# Editing a nanobody against the SET domain of Set8

A tyrosine on one of the target's strands offers its ring to a hydrophobic cluster in the nanobody's CDR2 loop. Elsewhere in the site, a helix with charged side chains meets the framework, and loops meet CDR1 and CDR3. The target is the SET domain of the histone-lysine N-methyltransferase Set8 from Drosophila pseudoobscura pseudoobscura.

Target sequence: EGLQVRNFMGKGRGVVAVRHFKRNEFVVEYVGDLISISDATDRERRYALDENAGCYMYYFKHKNQQYCIDATVDTGKLGRLINHSRAGNLMTKVVVIKQRPHLVLLAKDDIAPGEELTYDYG

Starting nanobody: EVQLVESGGGLVQPGRSLTLSCAASGFTVRDYFMGWYRQAPGKQRELVAAIVGGMTIIADSVKGRFTISRDNAKNSIYLQMNSLRPEDTALYYCAAAPLGPDGRYRYWGQGTQVTVSS

Predicted starting complex, target first:
């Protein structure tokens, strides 16, 4: 939906806009397994053994409880491919749908086609 | 180019404290997943604590006893270990992973030994 994966020389993959997004418009969800910190710690034990394991685990708080969205398994969803920038053009928001927290990425300001999508991971 | 150097390990008696340090070079710790892992003899390596963005994660087995912190000016992370027990005996590793899709590769330090024995 207006997103495209691009390879950036010297940096690897990222996601670019291929349409205009308006300020505060929904761009993409960070889709993955919603798990507890206890489960995340167990998974990190397994991932530490994988020579190719990166970090697709996004940690957040909701109602004073910590959670993780683990996007390690590639489901074809693009949220997991968005790169970090301290001056990113996306912001994160926790939204509750059917009593489950979801992590969504919204446009901070208008985004033009061709811009890489980034957000501050923390 | 990426280098992680752990220090602060040693032999200590049960109930005592240690502070582990990890000095990083070749990247900025603020922009990375930074973690402490440990591996006891005969066991698989396990996550002990992590700091990512503005959030800290502590494994249940050490909650209330261990604290992770980050000093961006010194490009370092620390593990404060209080109330040490013999089961905390392990080789402790600092680990780093870049944030983002091609941060699939973790970098590891050489480890620093912590031995808790009377």
């Amino acid at each position: 939906e207006g997103l495209q994966v691009r390879n950036f020389m010297g940096k690897g993959r990222g996601v670019v806009a291929v349409r205009h997004f308006k300020r505060n418009e929904f761009v993409v969800e960070y889709v993955g397994d919603l798990i507890s910190i206890s489960d995340a710690t167990d998974r990190e034990r397994r991932y530490a053994l994988d020579e190719n394991a990166g970090c697709y685990m996004y940690y957040f708080k909701h109602k004073n409880q910590q959670y993780c969205i683990d996007a390690t398994v590639d489901t074809g969803k693009l949220g997991r491919l968005i790169n970090h920038s301290r001056a990113g053009n996306l912001m994160t928001k926790v939204v509750v749908i059917k009593q489950r927290p979801h992590l969504v990425l919204l446009a901070k300001d208008d985004i033009a086609p061709g811009e890489e999508l980034t957000y501050d991971y923390g | 180019e990426v280098q992680l150097v752990e220090s602060g390990g040693g032999l200590v008696q049960p109930g005592r404290s240690l502070t582990l340090s990890c000095a990083a070079s070749g990247f900025t710790v603020r922009d990375y997943f930074m973690g402490w892992y440990r591996q006891a003899p005969g066991k698989q390596r396990e996550l002990v604590a992590a700091i990512v963005g503005g959030m800290t994660i502590i494994a249940d087995s050490v909650k209330g006893r261990f604290t992770i912190s980050r000093d961006n000016a010194k490009n370092s992370i620390y593990l404060q270990m209080n109330s040490l027990r013999p089961e905390d005996t392990a080789l402790y590793y600092c680990a780093a992973a870049p944030l983002g899709p091609d941060g699939r590769y973790r970098y590891w330090g050489q480890g620093t030994q912590v031995t808790v024995s009377s």

Every structure and binding effect here is computed rather than measured. Numbering runs sequentially along each chain, without an antibody scheme. Replacements are always in the binder, and each design is compared with the working design, the best so far.

## Y105N/R106V

The backbone of binder Tyr105 hydrogen-bonds to that of target Ala53, and binder Arg106 forms a salt bridge with target Glu44. Is Y105N/R106V bad news for binding?

Result: Yes, predicted binding suffers. No reliable pose emerges, but valine cannot form a salt bridge, which may explain part of the loss.

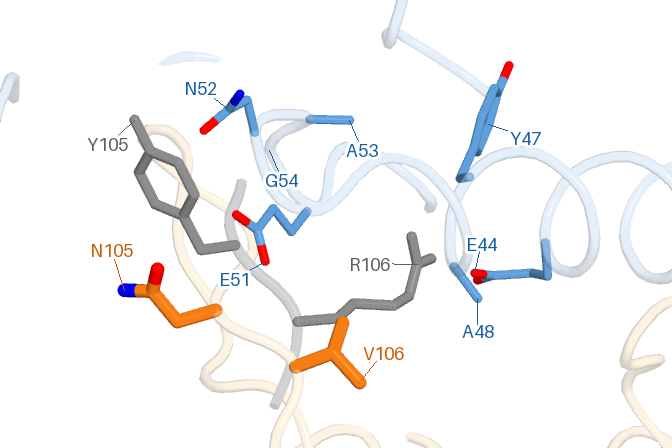
Y105N/R106V near target Glu44 and Ala53, with old side chains gray, new ones orange and target residues blue. Only one of the repeated predictions is pictured each time, with dashes for its possible hydrogen bonds; a bond that most other predictions lack is treated as absent in the text.

## M55Q/G103I

Binder Met55 lies against target Tyr59, Phe60, Lys61 and Gln66, while binder Gly103 grazes target Ala53 and Gly54. What does M55Q/G103I do to affinity?

Result: It reduces predicted affinity, and the pose is uncertain. Glutamine may be too polar for this partly aromatic patch, or isoleucine may crowd CDR3.

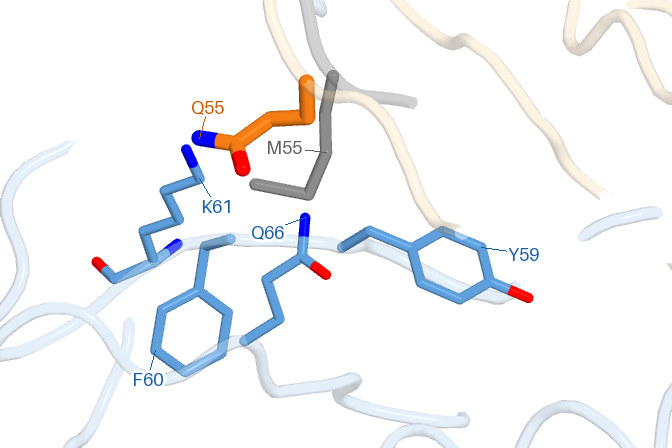
M55Q beside target Tyr59, Phe60, Lys61 and Gln66.

## R106P

Binder Arg106 pairs its positive charge with Glu44 on the target's helix. Is binding tighter or looser after R106P?

Result: Looser, by prediction. The new contacts are unclear, but this lone replacement suggests that the salt bridge matters. Proline could also distort the backbone.

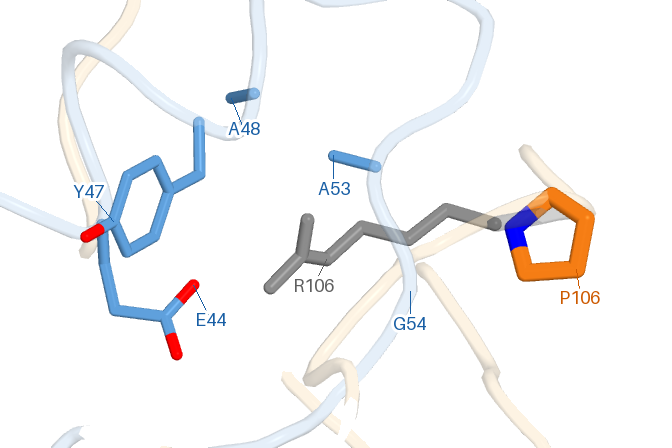
R106P laid onto the working design's pose, near target Glu44, Tyr47 and Ala48.

## R30E/Y105I

Binder Arg30 rests against target Arg86 despite their like charges, and binder Tyr105 has its backbone bond to target Ala53. Does R30E/Y105I raise, lower or preserve binding?

Result: It lowers predicted binding. Glutamate looks like a natural partner for target Arg86, but there is no dependable pose to show a pairing, and its effect cannot be separated from isoleucine's.

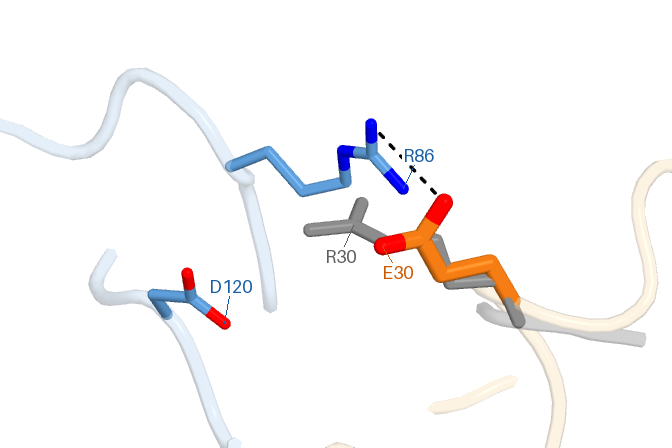
R30E beside target Arg86 and Asp120.

## V52I/R106Y

Binder Val52 touches target Tyr59, and binder Arg106 bridges to target Glu44. Does V52I/R106Y hurt binding?

Result: Yes, computed binding weakens, with no clear placement for the nanobody. Tyrosine lacks the charge that suits target Glu44, and isoleucine's extra carbon may fit poorly.

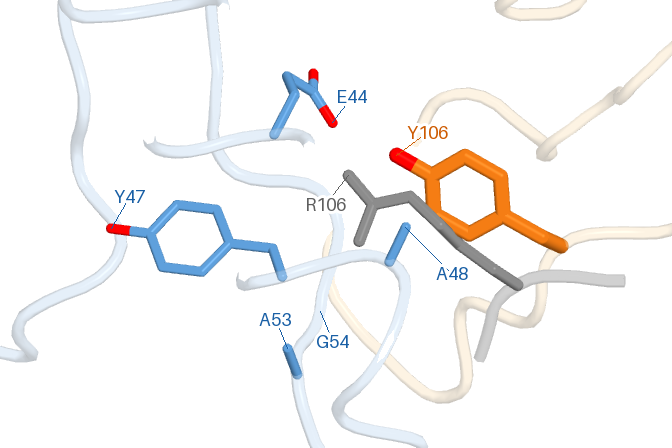
R106Y near target Glu44, Tyr47 and Ala48.

## G54D/D102G

Binder Gly54 just reaches target Gly122. Binder Asp102 sits against target Gly12 and Arg13, forming a salt bridge with the arginine and a hydrogen bond to its backbone. What happens to affinity with G54D/D102G?

Result: Predicted affinity rises, and this becomes the working design. Binder Asp54 still only grazes target Gly122, binder Gly102 has no steady partner, and binder Pro101 loses its backbone hydrogen bond to target Tyr56. The contacts do not explain the gain.

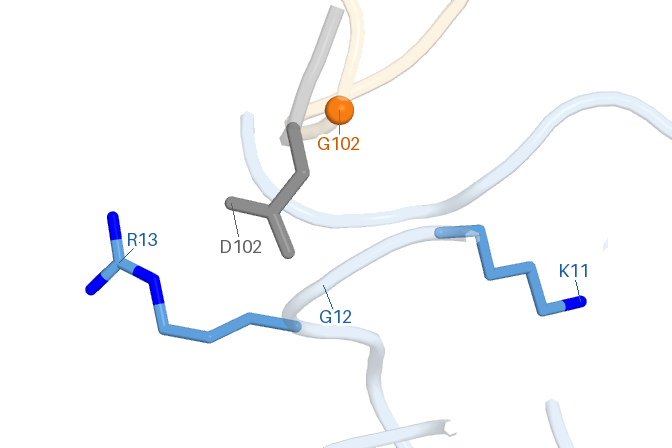
D102G beside target Lys11, Gly12 and Arg13.

## G100L/G103L

Binder Gly100 brushes target Cys55 and Ile82, and binder Gly103 now shares a backbone hydrogen bond with that cysteine. Tighter or looser binding after G100L/G103L?

Result: Looser in the prediction, which yields no trustworthy pose. Leucines may crowd a loop that runs close to the target, or prevent a bend that glycine allows.

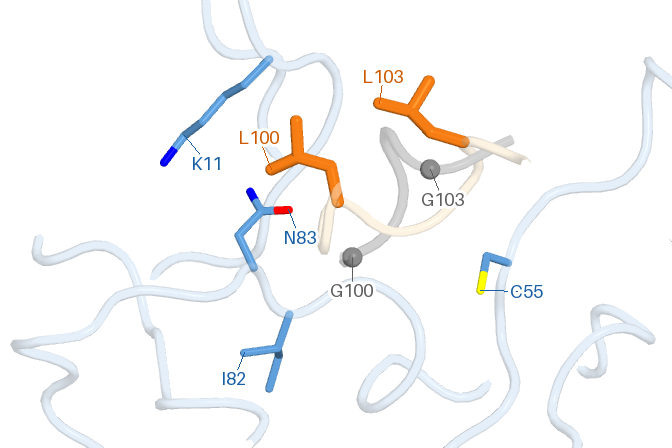
G100L/G103L near target Cys55, Ile82 and Asn83.

## F33N

In the working design, Phe33 of CDR1 leans on target Tyr59. Does F33N strengthen, weaken or preserve binding?

Result: It greatly weakens predicted binding. Although the pose is unresolved, the likely cause is that a small polar amide cannot match a phenyl ring's packing against tyrosine.

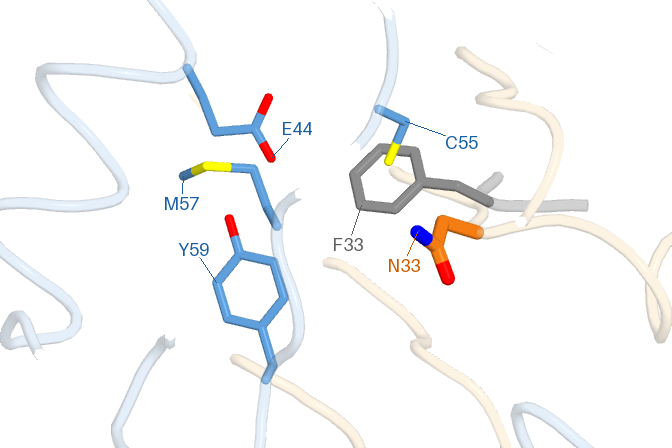
F33N near target Cys55, Met57 and Tyr59.

## R30E/R106Y

Binder Arg30 still lies against target Arg86, and binder Arg106 still pairs with target Glu44. Is R30E/R106Y bad news for binding?

Result: Yes, modelled binding suffers badly, and the contacts cannot be read reliably. Losing the salt bridge is a plausible cause, and reversing the charge at binder position 30 brings no rescue.

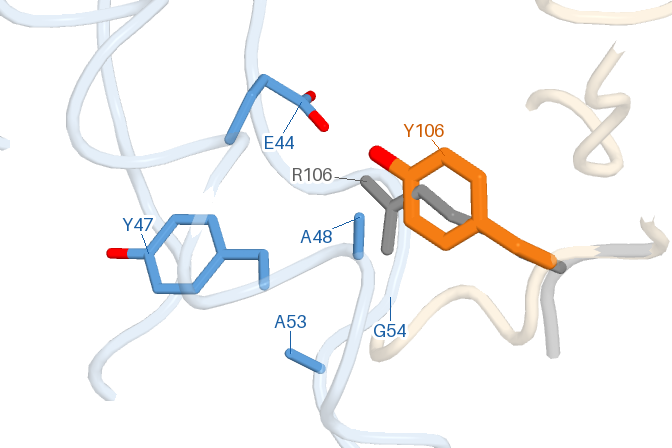
R106Y laid onto the working design's pose, near target Glu44 and Tyr47.

## I57S/A97Y

Binder Ile57 presses on target Tyr59, while binder Ala97 lightly touches target Cys55. What does I57S/A97Y do to affinity?

Result: It sharply reduces predicted affinity and leaves the pose in doubt. Serine probably gives up hydrophobic packing, and tyrosine may be too large for alanine's space.

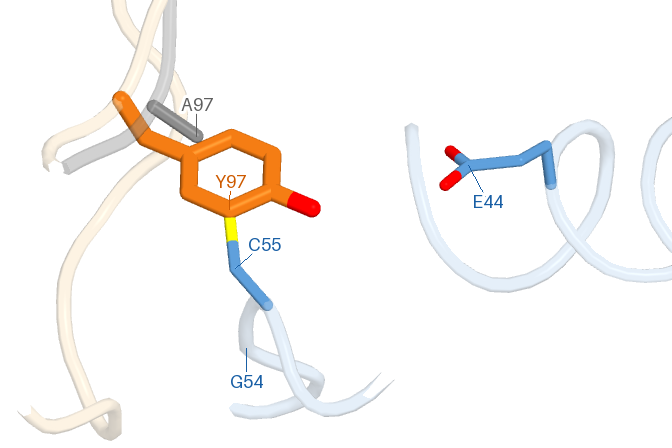
A97Y laid onto the working design's pose, near target Glu44, Gly54 and Cys55.

## M55N/G103V

Binder Met55 covers target Tyr59, Phe60 and Gln66, and binder Gly103 bonds backbone to backbone with target Cys55. Is the hold tighter or looser after M55N/G103V?

Result: Much looser, as computed, with no convincing pose. As in M55Q/G103I, an amide replaces methionine and a branched side chain replaces glycine, so either could be responsible.

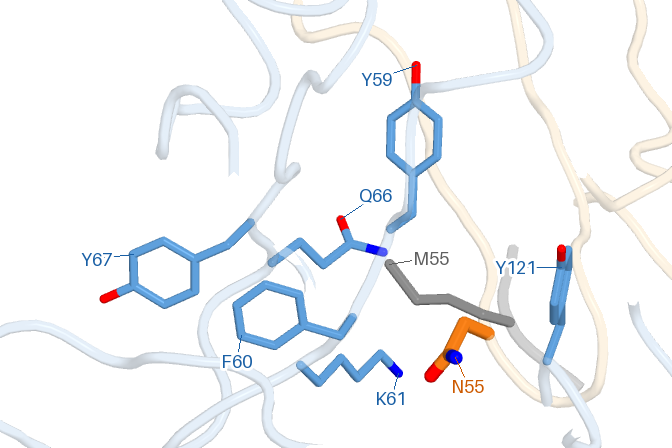
M55N near target Tyr59, Phe60 and Gln66.

## P101G

Binder Pro101 nestles against target Leu81 and Ile82. Does P101G raise, lower or preserve binding?

Result: It raises predicted binding and joins the working design. Binder Gly101 hydrogen-bonds to the backbone of target Ile82, and binder Ala97 settles against target Cys55. Glycine has flexibility and a backbone NH that proline lacks, which probably help the main chains pair.

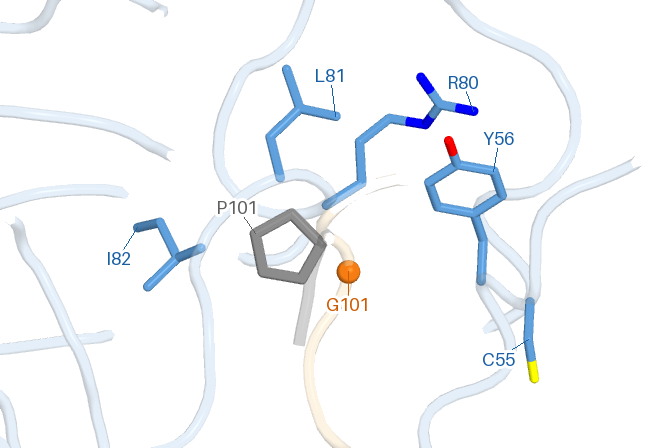
P101G near target Leu81 and Ile82, with the old binder laid onto the new pose.

## G100Y/R106T

Binder Gly100 skims target Ile82 and Asn83, and binder Arg106 keeps its salt bridge to target Glu44. Does G100Y/R106T harm binding?

Result: Yes, predicted binding falls steeply, and no firm pose is found. Threonine cannot supply the positive charge, and tyrosine may be too bulky for this stretch of CDR3.

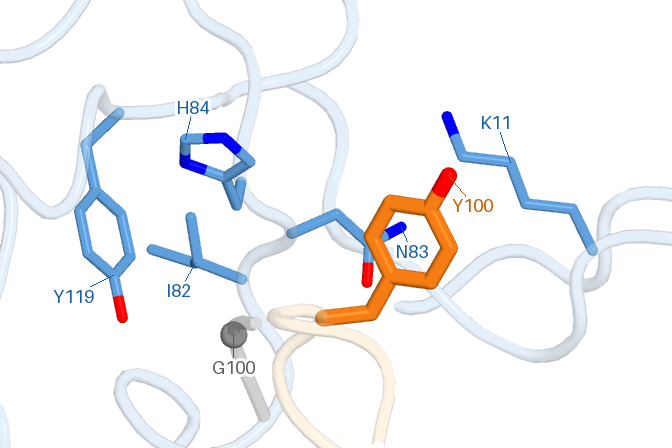
G100Y laid onto the working design's pose, near target Ile82, Asn83 and Tyr119.

## G101D/Y105W

Binder Gly101 has its backbone bond to target Ile82, and binder Tyr105 now lies along target Glu51, Asn52 and Ala53. How does G101D/Y105W affect affinity?

Result: It greatly reduces computed affinity, and the pose shifts. Binder Asp101 gains a salt bridge with target Arg13 and a hydrogen bond to target Tyr56, while binder Trp105 merely grazes target Glu44. Binder Arg104 takes over that glutamate as binder Tyr37 and Arg106 lose their bonds to it. The new contacts apparently fail to repay the disruption along the helix.

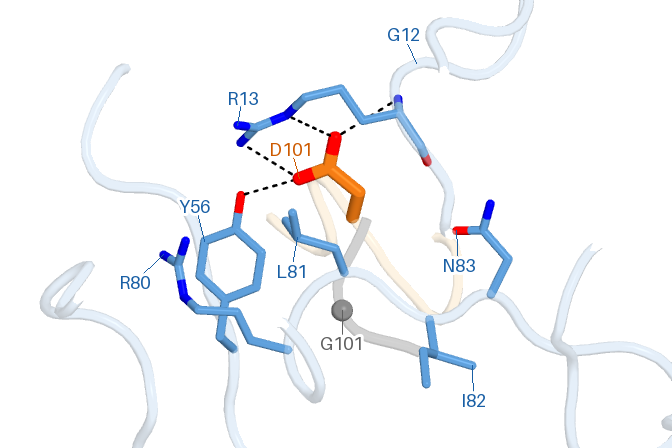
G101D near target Arg13, Tyr56, Leu81 and Ile82.

## G100P/Y105N

Binder Gly100 makes only glancing contact with target Ile82 and Asn83, while binder Tyr105 rests on target Glu51, Asn52 and Ala53. Tighter or looser binding after G100P/Y105N?

Result: Much tighter, by prediction, and both replacements enter the working design. Binder Pro100 fits against target Tyr30, Tyr58 and Tyr121, and its backbone hydrogen-bonds to target Tyr119. Binder Asn105 has no steady contact. Binder Gly102 gains backbone bonds with target Arg13 and Leu81, and binder Glu46 forms a salt bridge with target Arg45.

Proline's compact ring suits aromatic surroundings and may steady the loop. The contacts point to it as the cause, but neither replacement is tested alone.

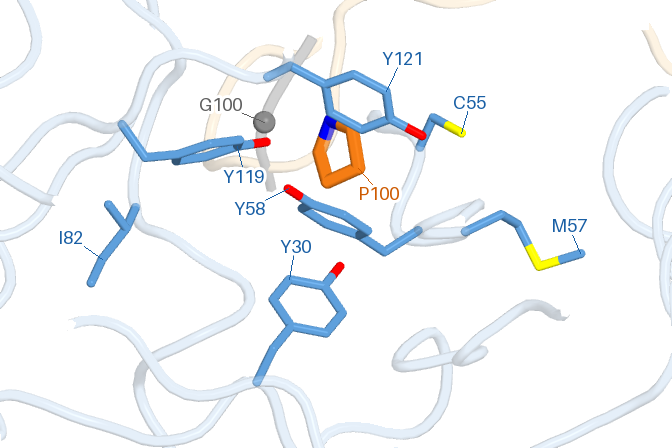
G100P among target Tyr30, Tyr58, Tyr119 and Tyr121.

## D31Y/M55L

Binder Asp31 hydrogen-bonds to target His84 and forms a salt bridge with target Arg86. Binder Met55 spans target Tyr59, Phe60, Lys61 and Gln66. Does D31Y/M55L raise, lower or preserve binding?

Result: It lowers predicted binding substantially. Binder Tyr31 touches target His84 and hydrogen-bonds to target Arg86, but lacks a charge. Binder Leu55 misses target Gln66, and binder Val52 and Leu99 lose their packing against target Tyr121 and His84, respectively. The missing salt bridge and thinner packing may both contribute.

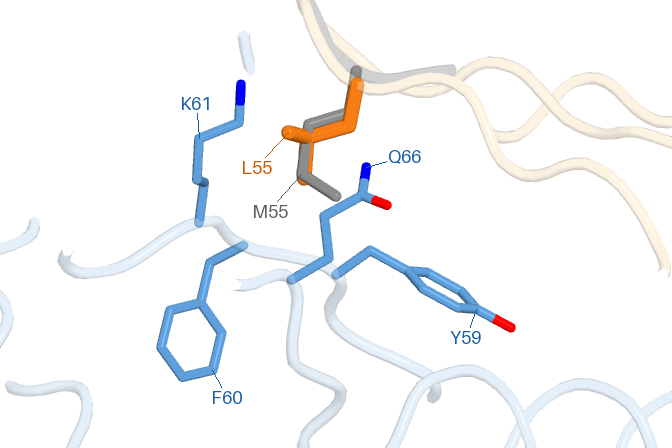
M55L beside target Tyr59, Phe60, Lys61 and Gln66.

## G102K/G103M

The backbone of binder Gly102 hydrogen-bonds to target Arg13, Leu81 and Asn83. Binder Gly103 brushes nearby target residues, including Lys11 and Cys55. Is G102K/G103M bad news for binding?

Result: Yes, predicted binding suffers heavily. Binder Lys102 and Gly101 now bond to the backbone of target Cys55, binder Met103 meets target Tyr56, and binder Pro100 loses its bond to target Tyr119. The long side chains seem to push the loop into a less favorable arrangement.

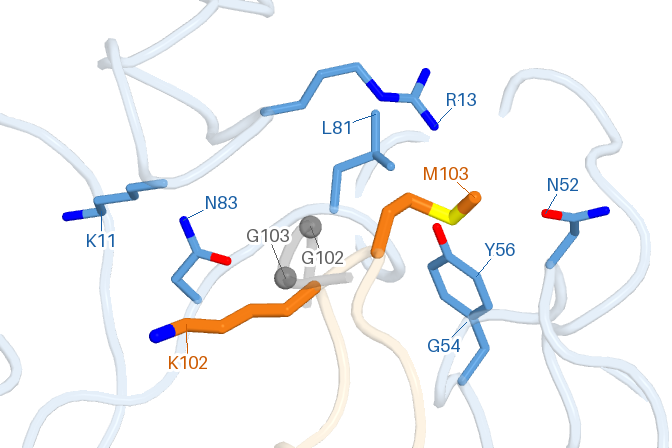
G102K/G103M near target Arg13, Tyr56, Leu81 and Asn83.

## G102D/R106L

Binder Gly102 holds target Arg13, Leu81 and Asn83 through its backbone, and binder Arg106 pairs with target Glu44. What does G102D/R106L do to affinity?

Result: It reduces expected affinity by a large margin. Binder Asp102 forms a salt bridge with target Arg13 and a hydrogen bond to target Tyr56, and binder Leu106 touches target Ala48. However, target Glu44 loses its salt bridge and its bond to binder Tyr37, while target Arg45 loses binder Gln44 and Glu46. Again, gains near target Arg13 appear not to offset losses on the helix.

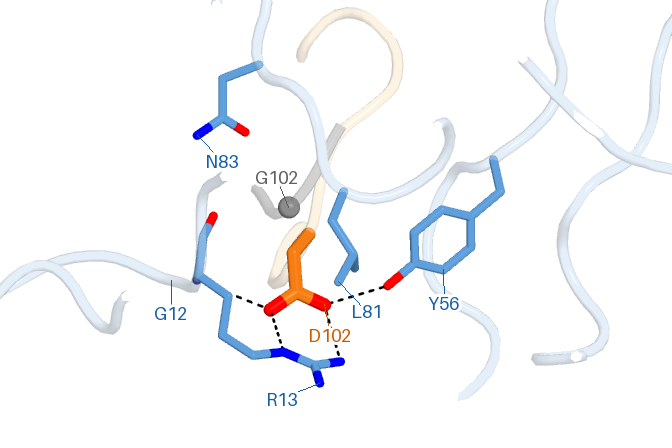
G102D near target Arg13, Tyr56 and Leu81.

## G54D/G100P/P101G/D102G/Y105N

The best design overall carries these replacements. It is predicted to bind far better than the start, and its interface is modelled with confidence.

Final nanobody: EVQLVESGGGLVQPGRSLTLSCAASGFTVRDYFMGWYRQAPGKQRELVAAIVGDMTIIADSVKGRFTISRDNAKNSIYLQMNSLRPEDTALYYCAAAPLPGGGRNRYWGQGTQVTVSS

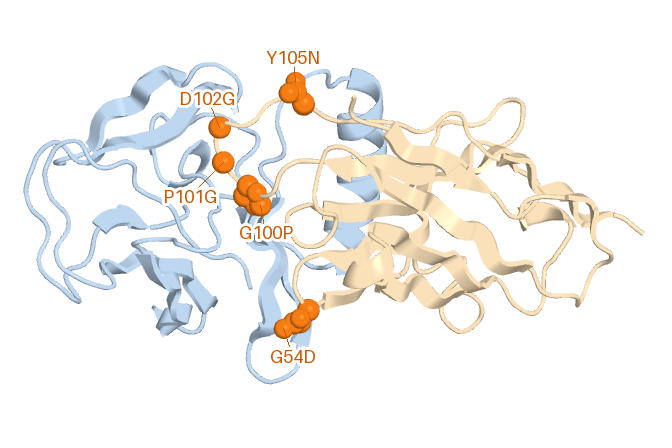
The whole final complex, with the target pale blue, the binder pale orange and side chains that differ from the start as orange spheres.

## What does this target want from a binder?

In CDR3, the predictions favor proline at position 100, against target Tyr30, Tyr58 and Tyr121, followed by glycines. In the final model, binder Gly101 bonds to the backbone of target Arg80, and binder Gly102 to target Arg13, Leu81 and Asn83. Designs with leucine or tyrosine at 100, or larger residues at 103, fare worse, though always alongside another replacement. Position 105 can do without an aromatic ring.

Around target Tyr59, they favor hydrophobic side chains: binder Phe33, Val52, Met55 and Ile57. Polar replacements at 33, 55 and 57 all appear in poorer designs, with the clearest evidence at 33.

At the charged patches, they favor binder Arg106 and Tyr37 facing target Glu44, binder Glu46 facing target Arg45, and binder Asp31 facing target His84 and Arg86. Every design that removes binder Arg106 is predicted to bind more weakly. Opposite charges are no guarantee, however: the predictions favor none of the designs with glutamate at binder position 30, and they prefer those with glycine at 101 and 102 to those that pair an aspartate there with target Arg13.